The target is a thioredoxin domain protein. Its binding site combines a strand, an acidic helix and neighboring loops, and the binder is a nanobody (VHH). All structures and binding effects described here are computed, not measured.

Target sequence: MTVRLLDFHADWCGPCKTQDPILEEIQEDLGDAFELQKVNVDEEQDVANQYQVRSLPTLIIENDEGVVDRFVGVTQREDIEAALSEAGA

Starting nanobody: QVQLVESGGALVQPGGSLRLSCAASGFTVSIWRMRWYRQAPGKEREWVAGIREGDGKTSYEDSVKGRFTISRDDARNTVYLQMNSLKPEDTAVYYCAARYPAYYGDVPNQTYWGQGTQVTVSS

Backbone model:
């Protein structure tokens, strides 16, 4: 089961800066269990549109079966880790 | 108003069993993401098990897999955690958590927590 965390962000997004260290900490601890894909919405508008992302930060966790969970706004490690685990990580 | 009330925590000997309950009000458990967490003394709170809205697919943290079972009773609007083969390291306050899933669009996340129920496995 391939598990991906999509981190939708932009350079102008202040709250995204708060989200970044949380994601880095998870990556250090669980990095082999999932793939982190950072998606800059100004550079990859087609991807942001595909997932209907309208607010930042937005985190999407998905596996081979589809989207497992989705978060809008700064999200704490507890919620992110639970979603990664539910996806198979 | 959303409310979660855990119960069933107790003192139990190693190898024993307990069933925790999470009675929910203000929302329907079958359409929300329901999870159990636990927090041992001096440790960060950790995810234990989840049950997916709709189809009820279950997932477990590795150390409890095969020993714990999460289930949902839609008629009683209640989620359970059946804990078997309990070990001293299972000692913790167990919390029920609920969140409305945002599949698409801009629905802000909001996790609701119960007050917790103490499980103590004596050694």
């Amino acid at each position: 089961m391939t598990v991906r965390l999509l981190d939708f962000h932009a350079d102008w997004c202040g709250p995204c800066k708060t989200q970044d260290p949380i994601l880095e900490e998870i990556q250090e601890d669980l990095g082999d269990a999932f793939e982190l894909q950072k998606v800059n919405v100004d550079e990859e508008q087609d991807v942001a549109n595909q997932y209907q992302v309208r607010s930042l930060p937005t985190l999407i966790i998905e596996n081979d079966e589809g989207v497992v969970d989705r978060f809008v706004g700064v999200t704490q490690r507890e919620d992110i880790e639970a979603a990664l685990s539910e996806a198979g990580a | 108003q959303v409310q979660l009330v855990e119960s069933g925590g107790a003192l139990v000997q190693p190898g024993g069993s307990l069933r925790l309950s999470c009675a929910a009000s203000g929302f329907t458990v079958s359409i929300w993401r329901m999870r159990w967490y636990r927090q041992a003394p001096g440790k960060e709170r950790e995810w234990v098990a989840g049950i997916r809205e709709g189809d009820g697919k279950t997932s477990y943290e590795d150390s409890v897999k095969g020993r714990f079972t999460i289930s949902r009773d839609d008629a009683r609007n209640t989620v359970y955690l059946q804990m078997n083969s309990l070990k001293p390291e299972d000692t913790a306050v167990y919390y029920c958590a609920a969140r409305y899933p945002a599949y698409y669009g801009d629905v802000p996340n909001q996790t609701y927590w119960g007050q917790g129920t103490q499980v103590t496995v004596s050694s």

Residues are numbered sequentially along each chain, not by an antibody convention. The target's strand contributes Val68 through Val72; its helix, Glu78, Asp79, Ala82, Ala83, Ser85 and Glu86; and its loops, Gln52, Arg54, Ser55 and Glu65. All mutations are in the nanobody. Each candidate is built on and compared with the baseline, the best design so far.

## Candidate 1

The CDR1 mutation p.Arg33Gln is predicted to weaken binding greatly. Arg33 forms salt bridges with target Asp69 and Glu86 and hydrogen-bonds to the target's Val68 backbone. With glutamine, no reliable complex emerges, plausibly because a neutral amide cannot balance those acids.

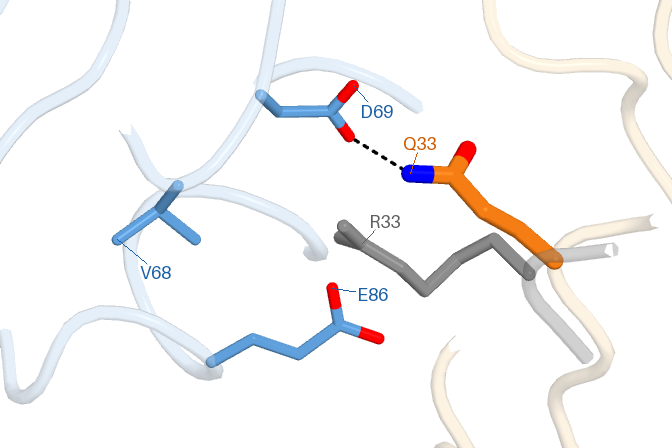
Mutation p.Arg33Gln, with the old side chain gray, the new one orange, and target Val68, Asp69 and Glu86 blue. The close-ups each come from a single predicted structure, whose polar contacts are dashed; the discussion ignores those that don't recur across predictions.

## Candidate 2

In CDR3, p.Arg99Met + p.Val107Met is strongly disfavored by the calculation. Arg99 engages the target strand by pairing with Asp69, hydrogen-bonding to the Arg70 backbone and lying against Phe71, whereas Val107 only grazes target Val72. The mutant cannot be placed confidently, and the two effects are not separated.

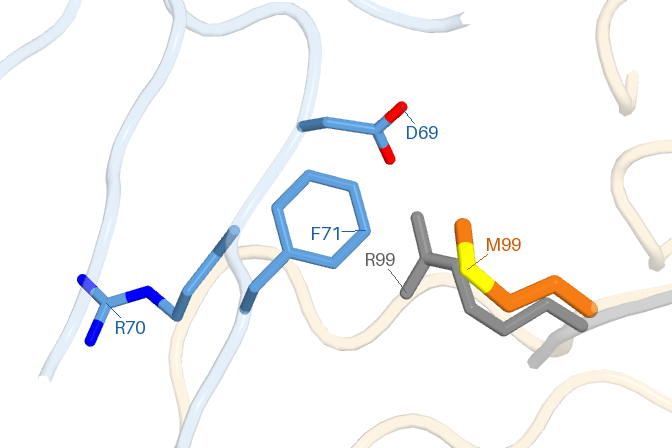
Mutation p.Arg99Met beside target Asp69, Arg70 and Phe71.

## Candidate 3

With p.Arg99Gln alone, the nanobody is predicted to bind far worse. Its placement is again uncertain. Glutamine can donate hydrogen bonds, so what it lacks is probably arginine's reach and its charge opposite target Asp69.

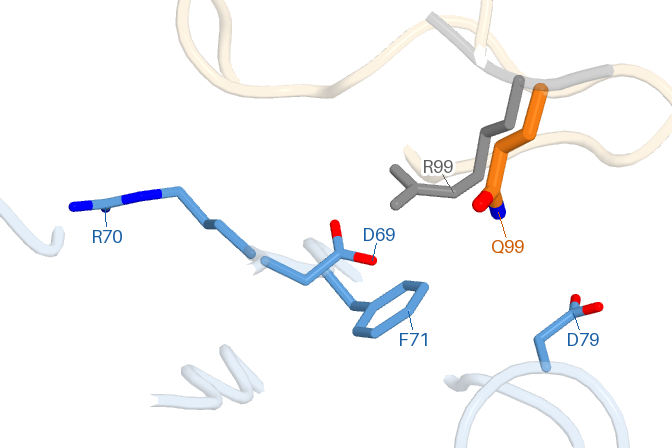
Mutation p.Arg99Gln with target Asp69, Arg70, Phe71 and Asp79.

## Candidate 4

The CDR3 mutation p.Gly105Arg leaves predicted binding about the same and is not kept. Glycine lightly touches target Arg54, Arg70 and Val72; arginine brushes only Arg70. Nanobody Tyr103 gains contact with target Val67 and Val68, without evident net benefit.

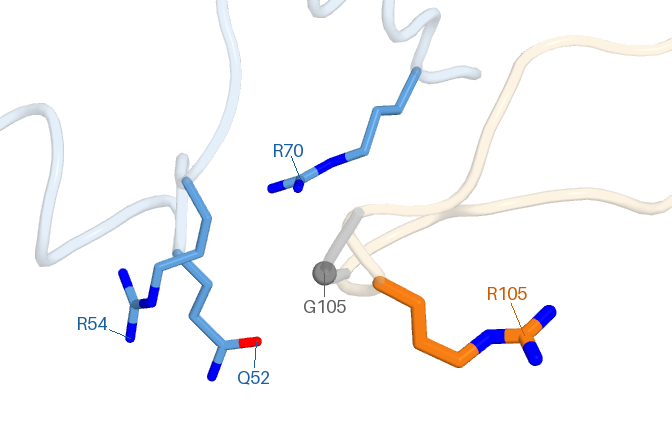
Mutation p.Gly105Arg near target Gln52, Arg54 and Arg70.

## Candidate 5

In CDR2, p.Lys57Tyr is inferior by the score. A salt bridge to target Glu65 gives way to a glancing contact with target Glu86, suggesting that the charge is useful. Nanobody Thr111 also loses its hydrogen bond to target Asp79, and new CDR3 contacts do not compensate.

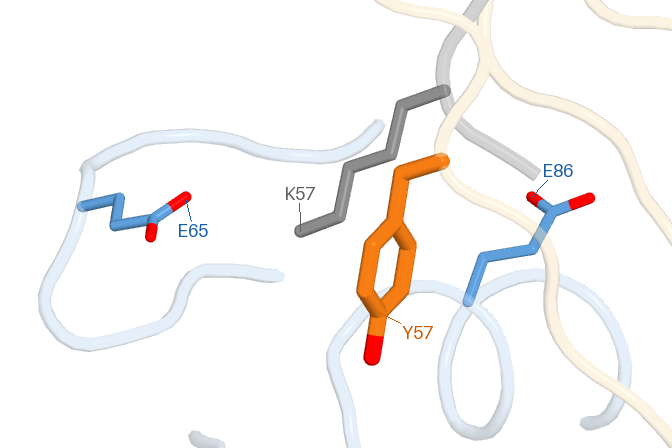
Mutation p.Lys57Tyr with target Glu65 and Glu86.

## Candidate 6

The pair p.Ser59Met + p.Val107Trp is predicted to weaken binding. Methionine in CDR2 rests against target Glu86 as serine does, while tryptophan loses valine's faint contact with target Val72. The added bulk finds no new partner, although these small changes do not clearly explain the decline.

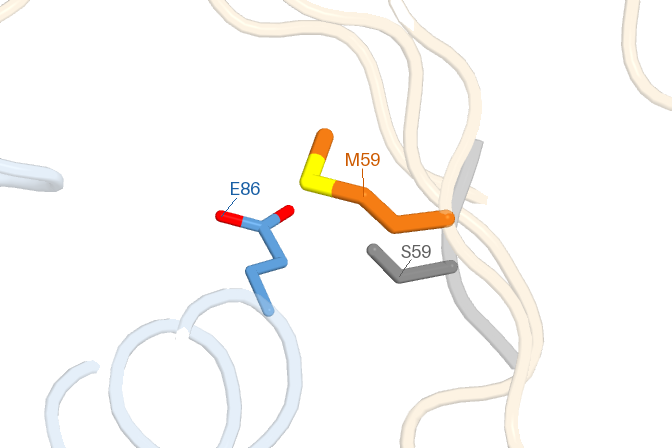
Mutation p.Ser59Met beside target Glu86.

## Candidate 7

The calculation strongly disfavors p.Arg33Val. No dependable binding arrangement is found. Short and nonpolar, valine cannot replace the salt bridges to target Asp69 and Glu86, which again suggests a need for positive charge.

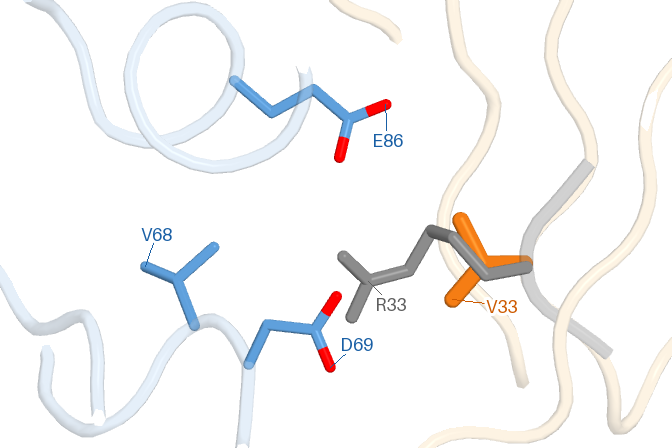
Mutation p.Arg33Val with target Val68, Asp69 and Glu86.

## Candidate 8

The CDR3 mutation p.Asn109Ser is predicted to strengthen binding and enters the baseline. Serine retains contact with target Phe71 and trades asparagine's hydrogen bond to target Thr75 for side-chain and main-chain bonds to the target's Val72 backbone. Nanobody Ala102 also settles against target Arg70. The smaller residue may let the loop approach the strand more closely.

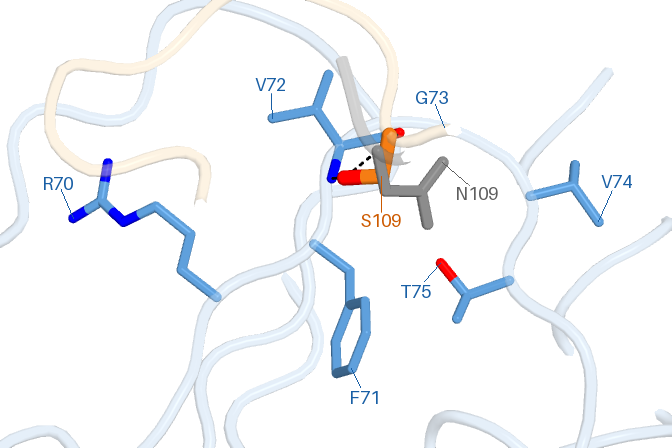
Mutation p.Asn109Ser along target Arg70 through Thr75.

## Candidate 9

A nanobody carrying p.Ser30Lys + p.Ser109Asn is predicted to bind worse, so Ser109 stays. Neither residue at CDR1 position 30 contacts the target steadily. Asn109 regains target Thr75 but forfeits the bonds to target Val72, and nanobody Tyr37 loses its packing against target Glu78. Given candidate 8, the reversion is the likelier cause.

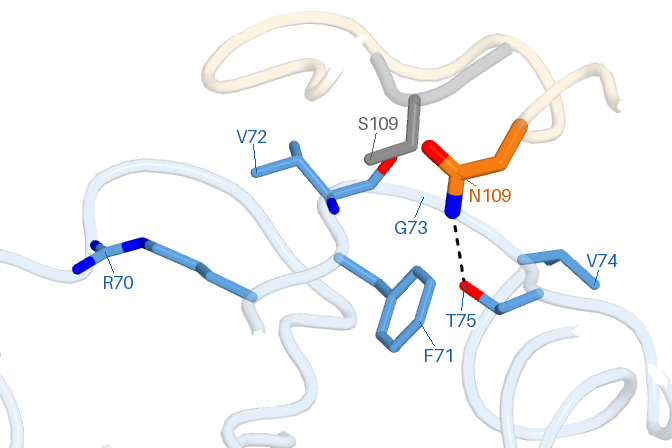
Mutation p.Ser109Asn along target Arg70 through Thr75.

## Candidate 10

The combination p.Arg33Lys + p.Asp106Trp is far inferior by the score. Lysine preserves the bonds to target Val68 and Glu86 but meets target Asp69 without a salt bridge. In CDR3, Asp106 lies against target Arg54, which tryptophan scarcely touches. Lost electrostatic attraction at either position could contribute.

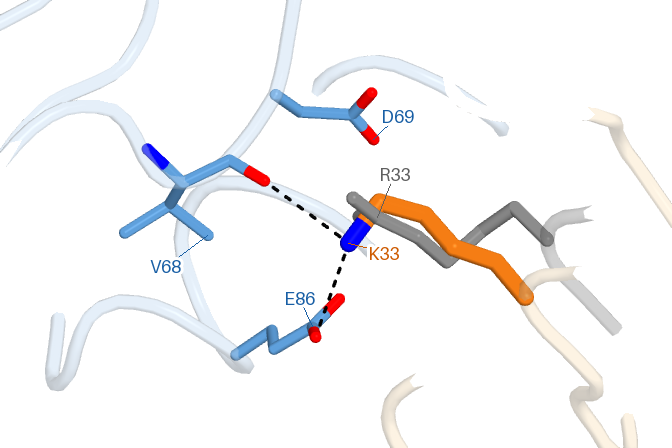
Mutation p.Arg33Lys with target Val68, Asp69 and Glu86.

## Candidate 11

The calculation is essentially indifferent to p.Ser59Lys, which is not retained. Serine sits against target Glu86, while lysine merely skims it. A nearby opposite charge does not guarantee a salt bridge.

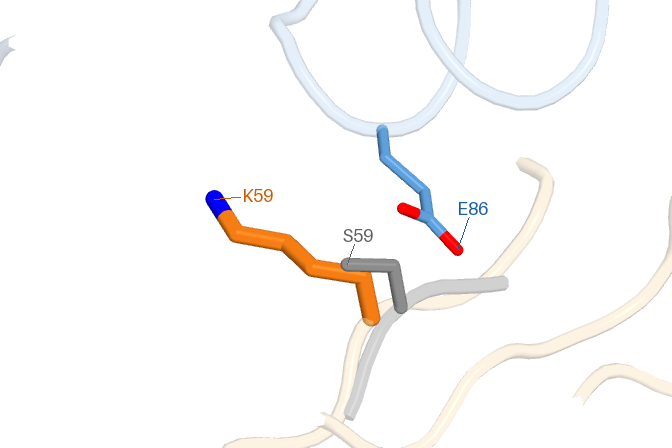
Mutation p.Ser59Lys beside target Glu86.

## Candidate 12

Repeated on the Ser109 baseline, p.Arg99Gln is again predicted to weaken binding greatly. No trustworthy complex results, so Ser109 apparently cannot make up for Arg99's hold on target Asp69, Arg70 and Phe71.

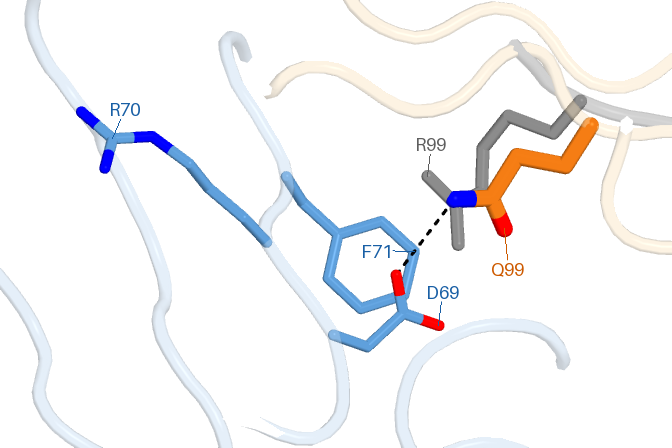
Mutation p.Arg99Gln with target Asp69, Arg70 and Phe71.

## Candidate 13

With p.Arg33His + p.Tyr104His, the design is predicted to bind far worse. His33, shorter and usually neutral, hydrogen-bonds to target Asp69 but loses the salt bridges and the bond to target Val68. His104 in CDR3 gives up light contacts with target Gln52 and Arg54. Earlier single mutations point toward position 33, though its share is not isolated here.

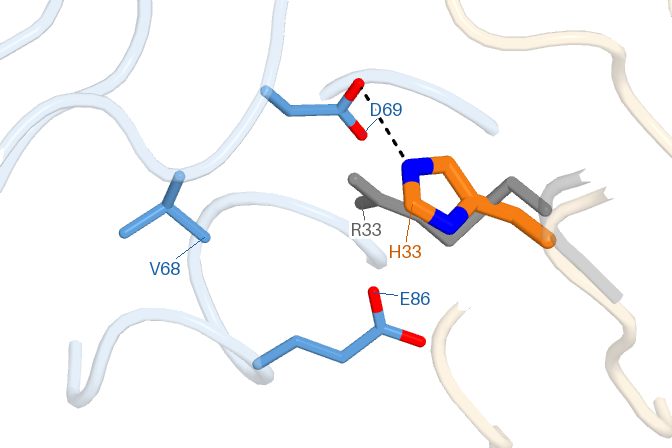
Mutation p.Arg33His near target Val68, Asp69 and Glu86.

## Candidate 14

The CDR1 pair p.Arg33Lys + p.Arg35Tyr is about equal to the baseline by the score and is not adopted. Lys33 keeps a salt bridge only to target Glu86. Tyr35 retains contact with target Ala82 but lacks arginine's bridges to target Asp69 and Glu86, and nanobody Lys57 parts from target Glu65. The contacts do not explain why these losses are tolerated.

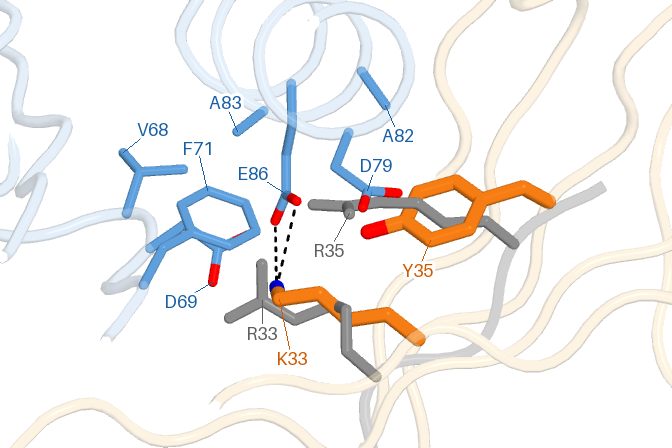
Mutations p.Arg33Lys + p.Arg35Tyr with target residues including Asp69, Ala82 and Glu86.

## Candidate 15

In CDR2, p.Gly54Phe has little predicted effect on binding, and the baseline stands. Neither residue makes lasting contact with the target, so the ring presumably has nothing there to grip.

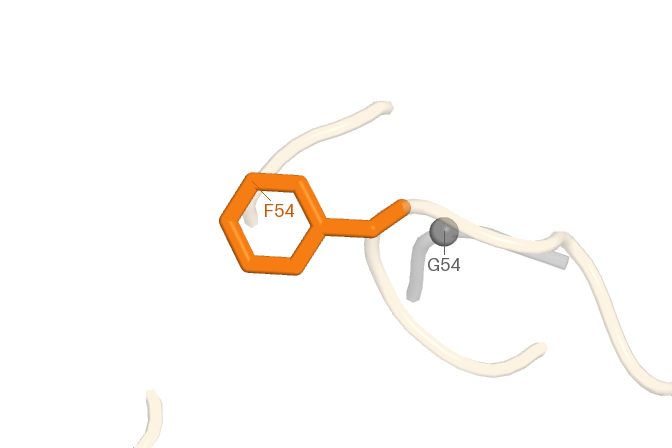
Mutation p.Gly54Phe, with no target residue near enough to show.

## Candidate 16

The CDR3 pair p.Asp106Met + p.Thr111Tyr is strongly disfavored by the calculation. In the baseline, Asp106 adjoins target Arg54 and Thr111 hydrogen-bonds to target Asp79; the mutant has no well-defined placement. Lost charge at 106, crowding at 111, or both could be responsible.

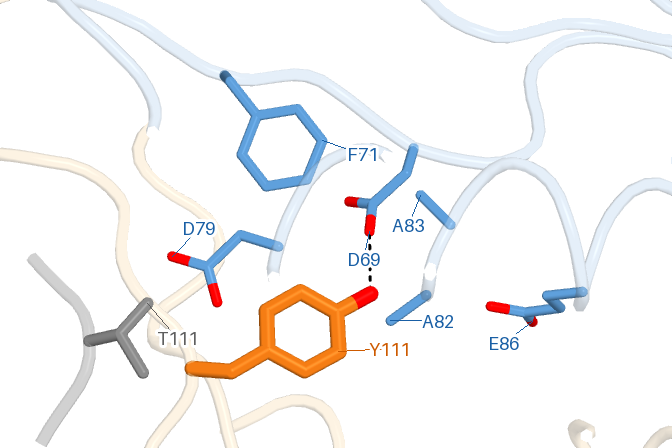
Mutation p.Thr111Tyr with target residues including Phe71, Asp79 and Ala82.

## Candidate 17

Together, p.Arg35Ser + p.Gly50Lys are predicted to weaken binding sharply. Ser35 loses arginine's contacts with target Asp69, Ala82 and Glu86. Lys50 in CDR2 forms a salt bridge with target Glu86, which glycine only grazes, but nanobody Arg33 loses its bonds to that residue and to target Val68. Relocating the charge appears to disturb the surrounding network.

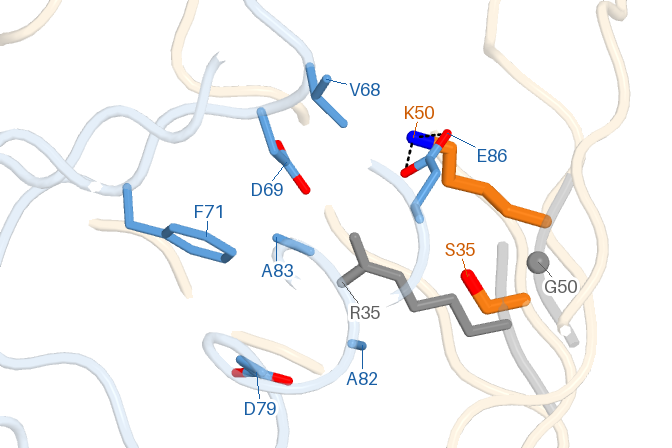
Mutations p.Arg35Ser + p.Gly50Lys with target residues including Val68, Asp69, Ala82 and Glu86.

## Candidate 18

The CDR3 pair p.Tyr100Glu + p.Val107Ile is favored by the calculation and joins the baseline. Position 100 has no persistent target contact before or after, and isoleucine, like valine, just brushes target Val72. The contacts leave the gain unexplained, and neither mutation can be credited alone.

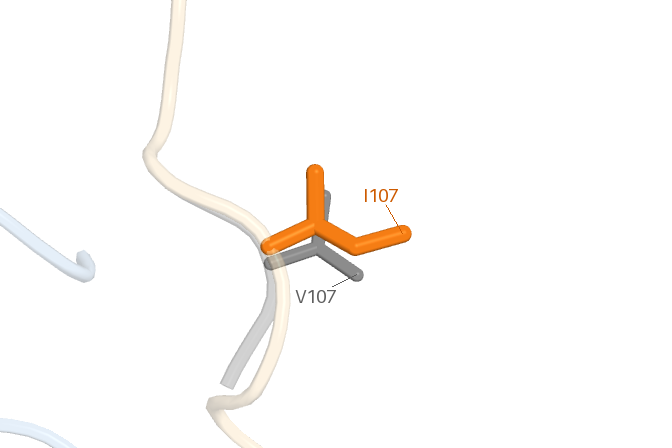
Mutation p.Val107Ile, with no target residue near enough to show.

## Final design

Candidate 18 is the best overall. It carries p.Tyr100Glu + p.Val107Ile + p.Asn109Ser, has a confidently modelled interface, and is predicted to bind far better than the starting nanobody.

Final sequence: QVQLVESGGALVQPGGSLRLSCAASGFTVSIWRMRWYRQAPGKEREWVAGIREGDGKTSYEDSVKGRFTISRDDARNTVYLQMNSLKPEDTAVYYCAAREPAYYGDIPSQTYWGQGTQVTVSS

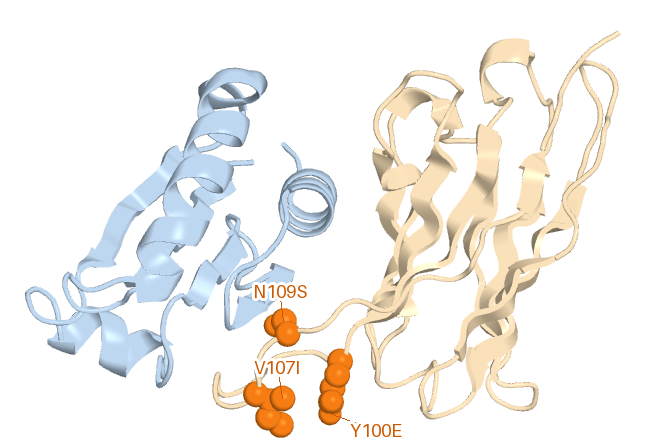
The final complex, with the target pale blue, the nanobody pale orange, and side chains differing from the start as orange spheres.

## What the predictions favor

The predictions favor long, positively charged side chains facing the target's acids: nanobody Arg33 and Arg35 at target Asp69 and Glu86, Arg99 at target Asp69, and Lys57 at target Glu65. Lys33 with Tyr35 is tolerated, but brings no gain. Framework residues Tyr37, Arg45, Trp47 and Trp113 cover the target helix with aromatic and charged contacts, although none is varied here.

In CDR3, small polar residues appear to fit, with Ser109 bonding to the target's Val72 backbone and Thr111 to target Asp79. Glu100 and Ile107 are favored as a pair.

The clearest changes to avoid are uncharged residues at nanobody positions 33 and 99. Moving the positive charge from 35 to 50 is also disfavored, as are both paired mutations that remove Asp106. Larger side chains at 54, 59 or 105 offer no predicted advantage in the variants tried.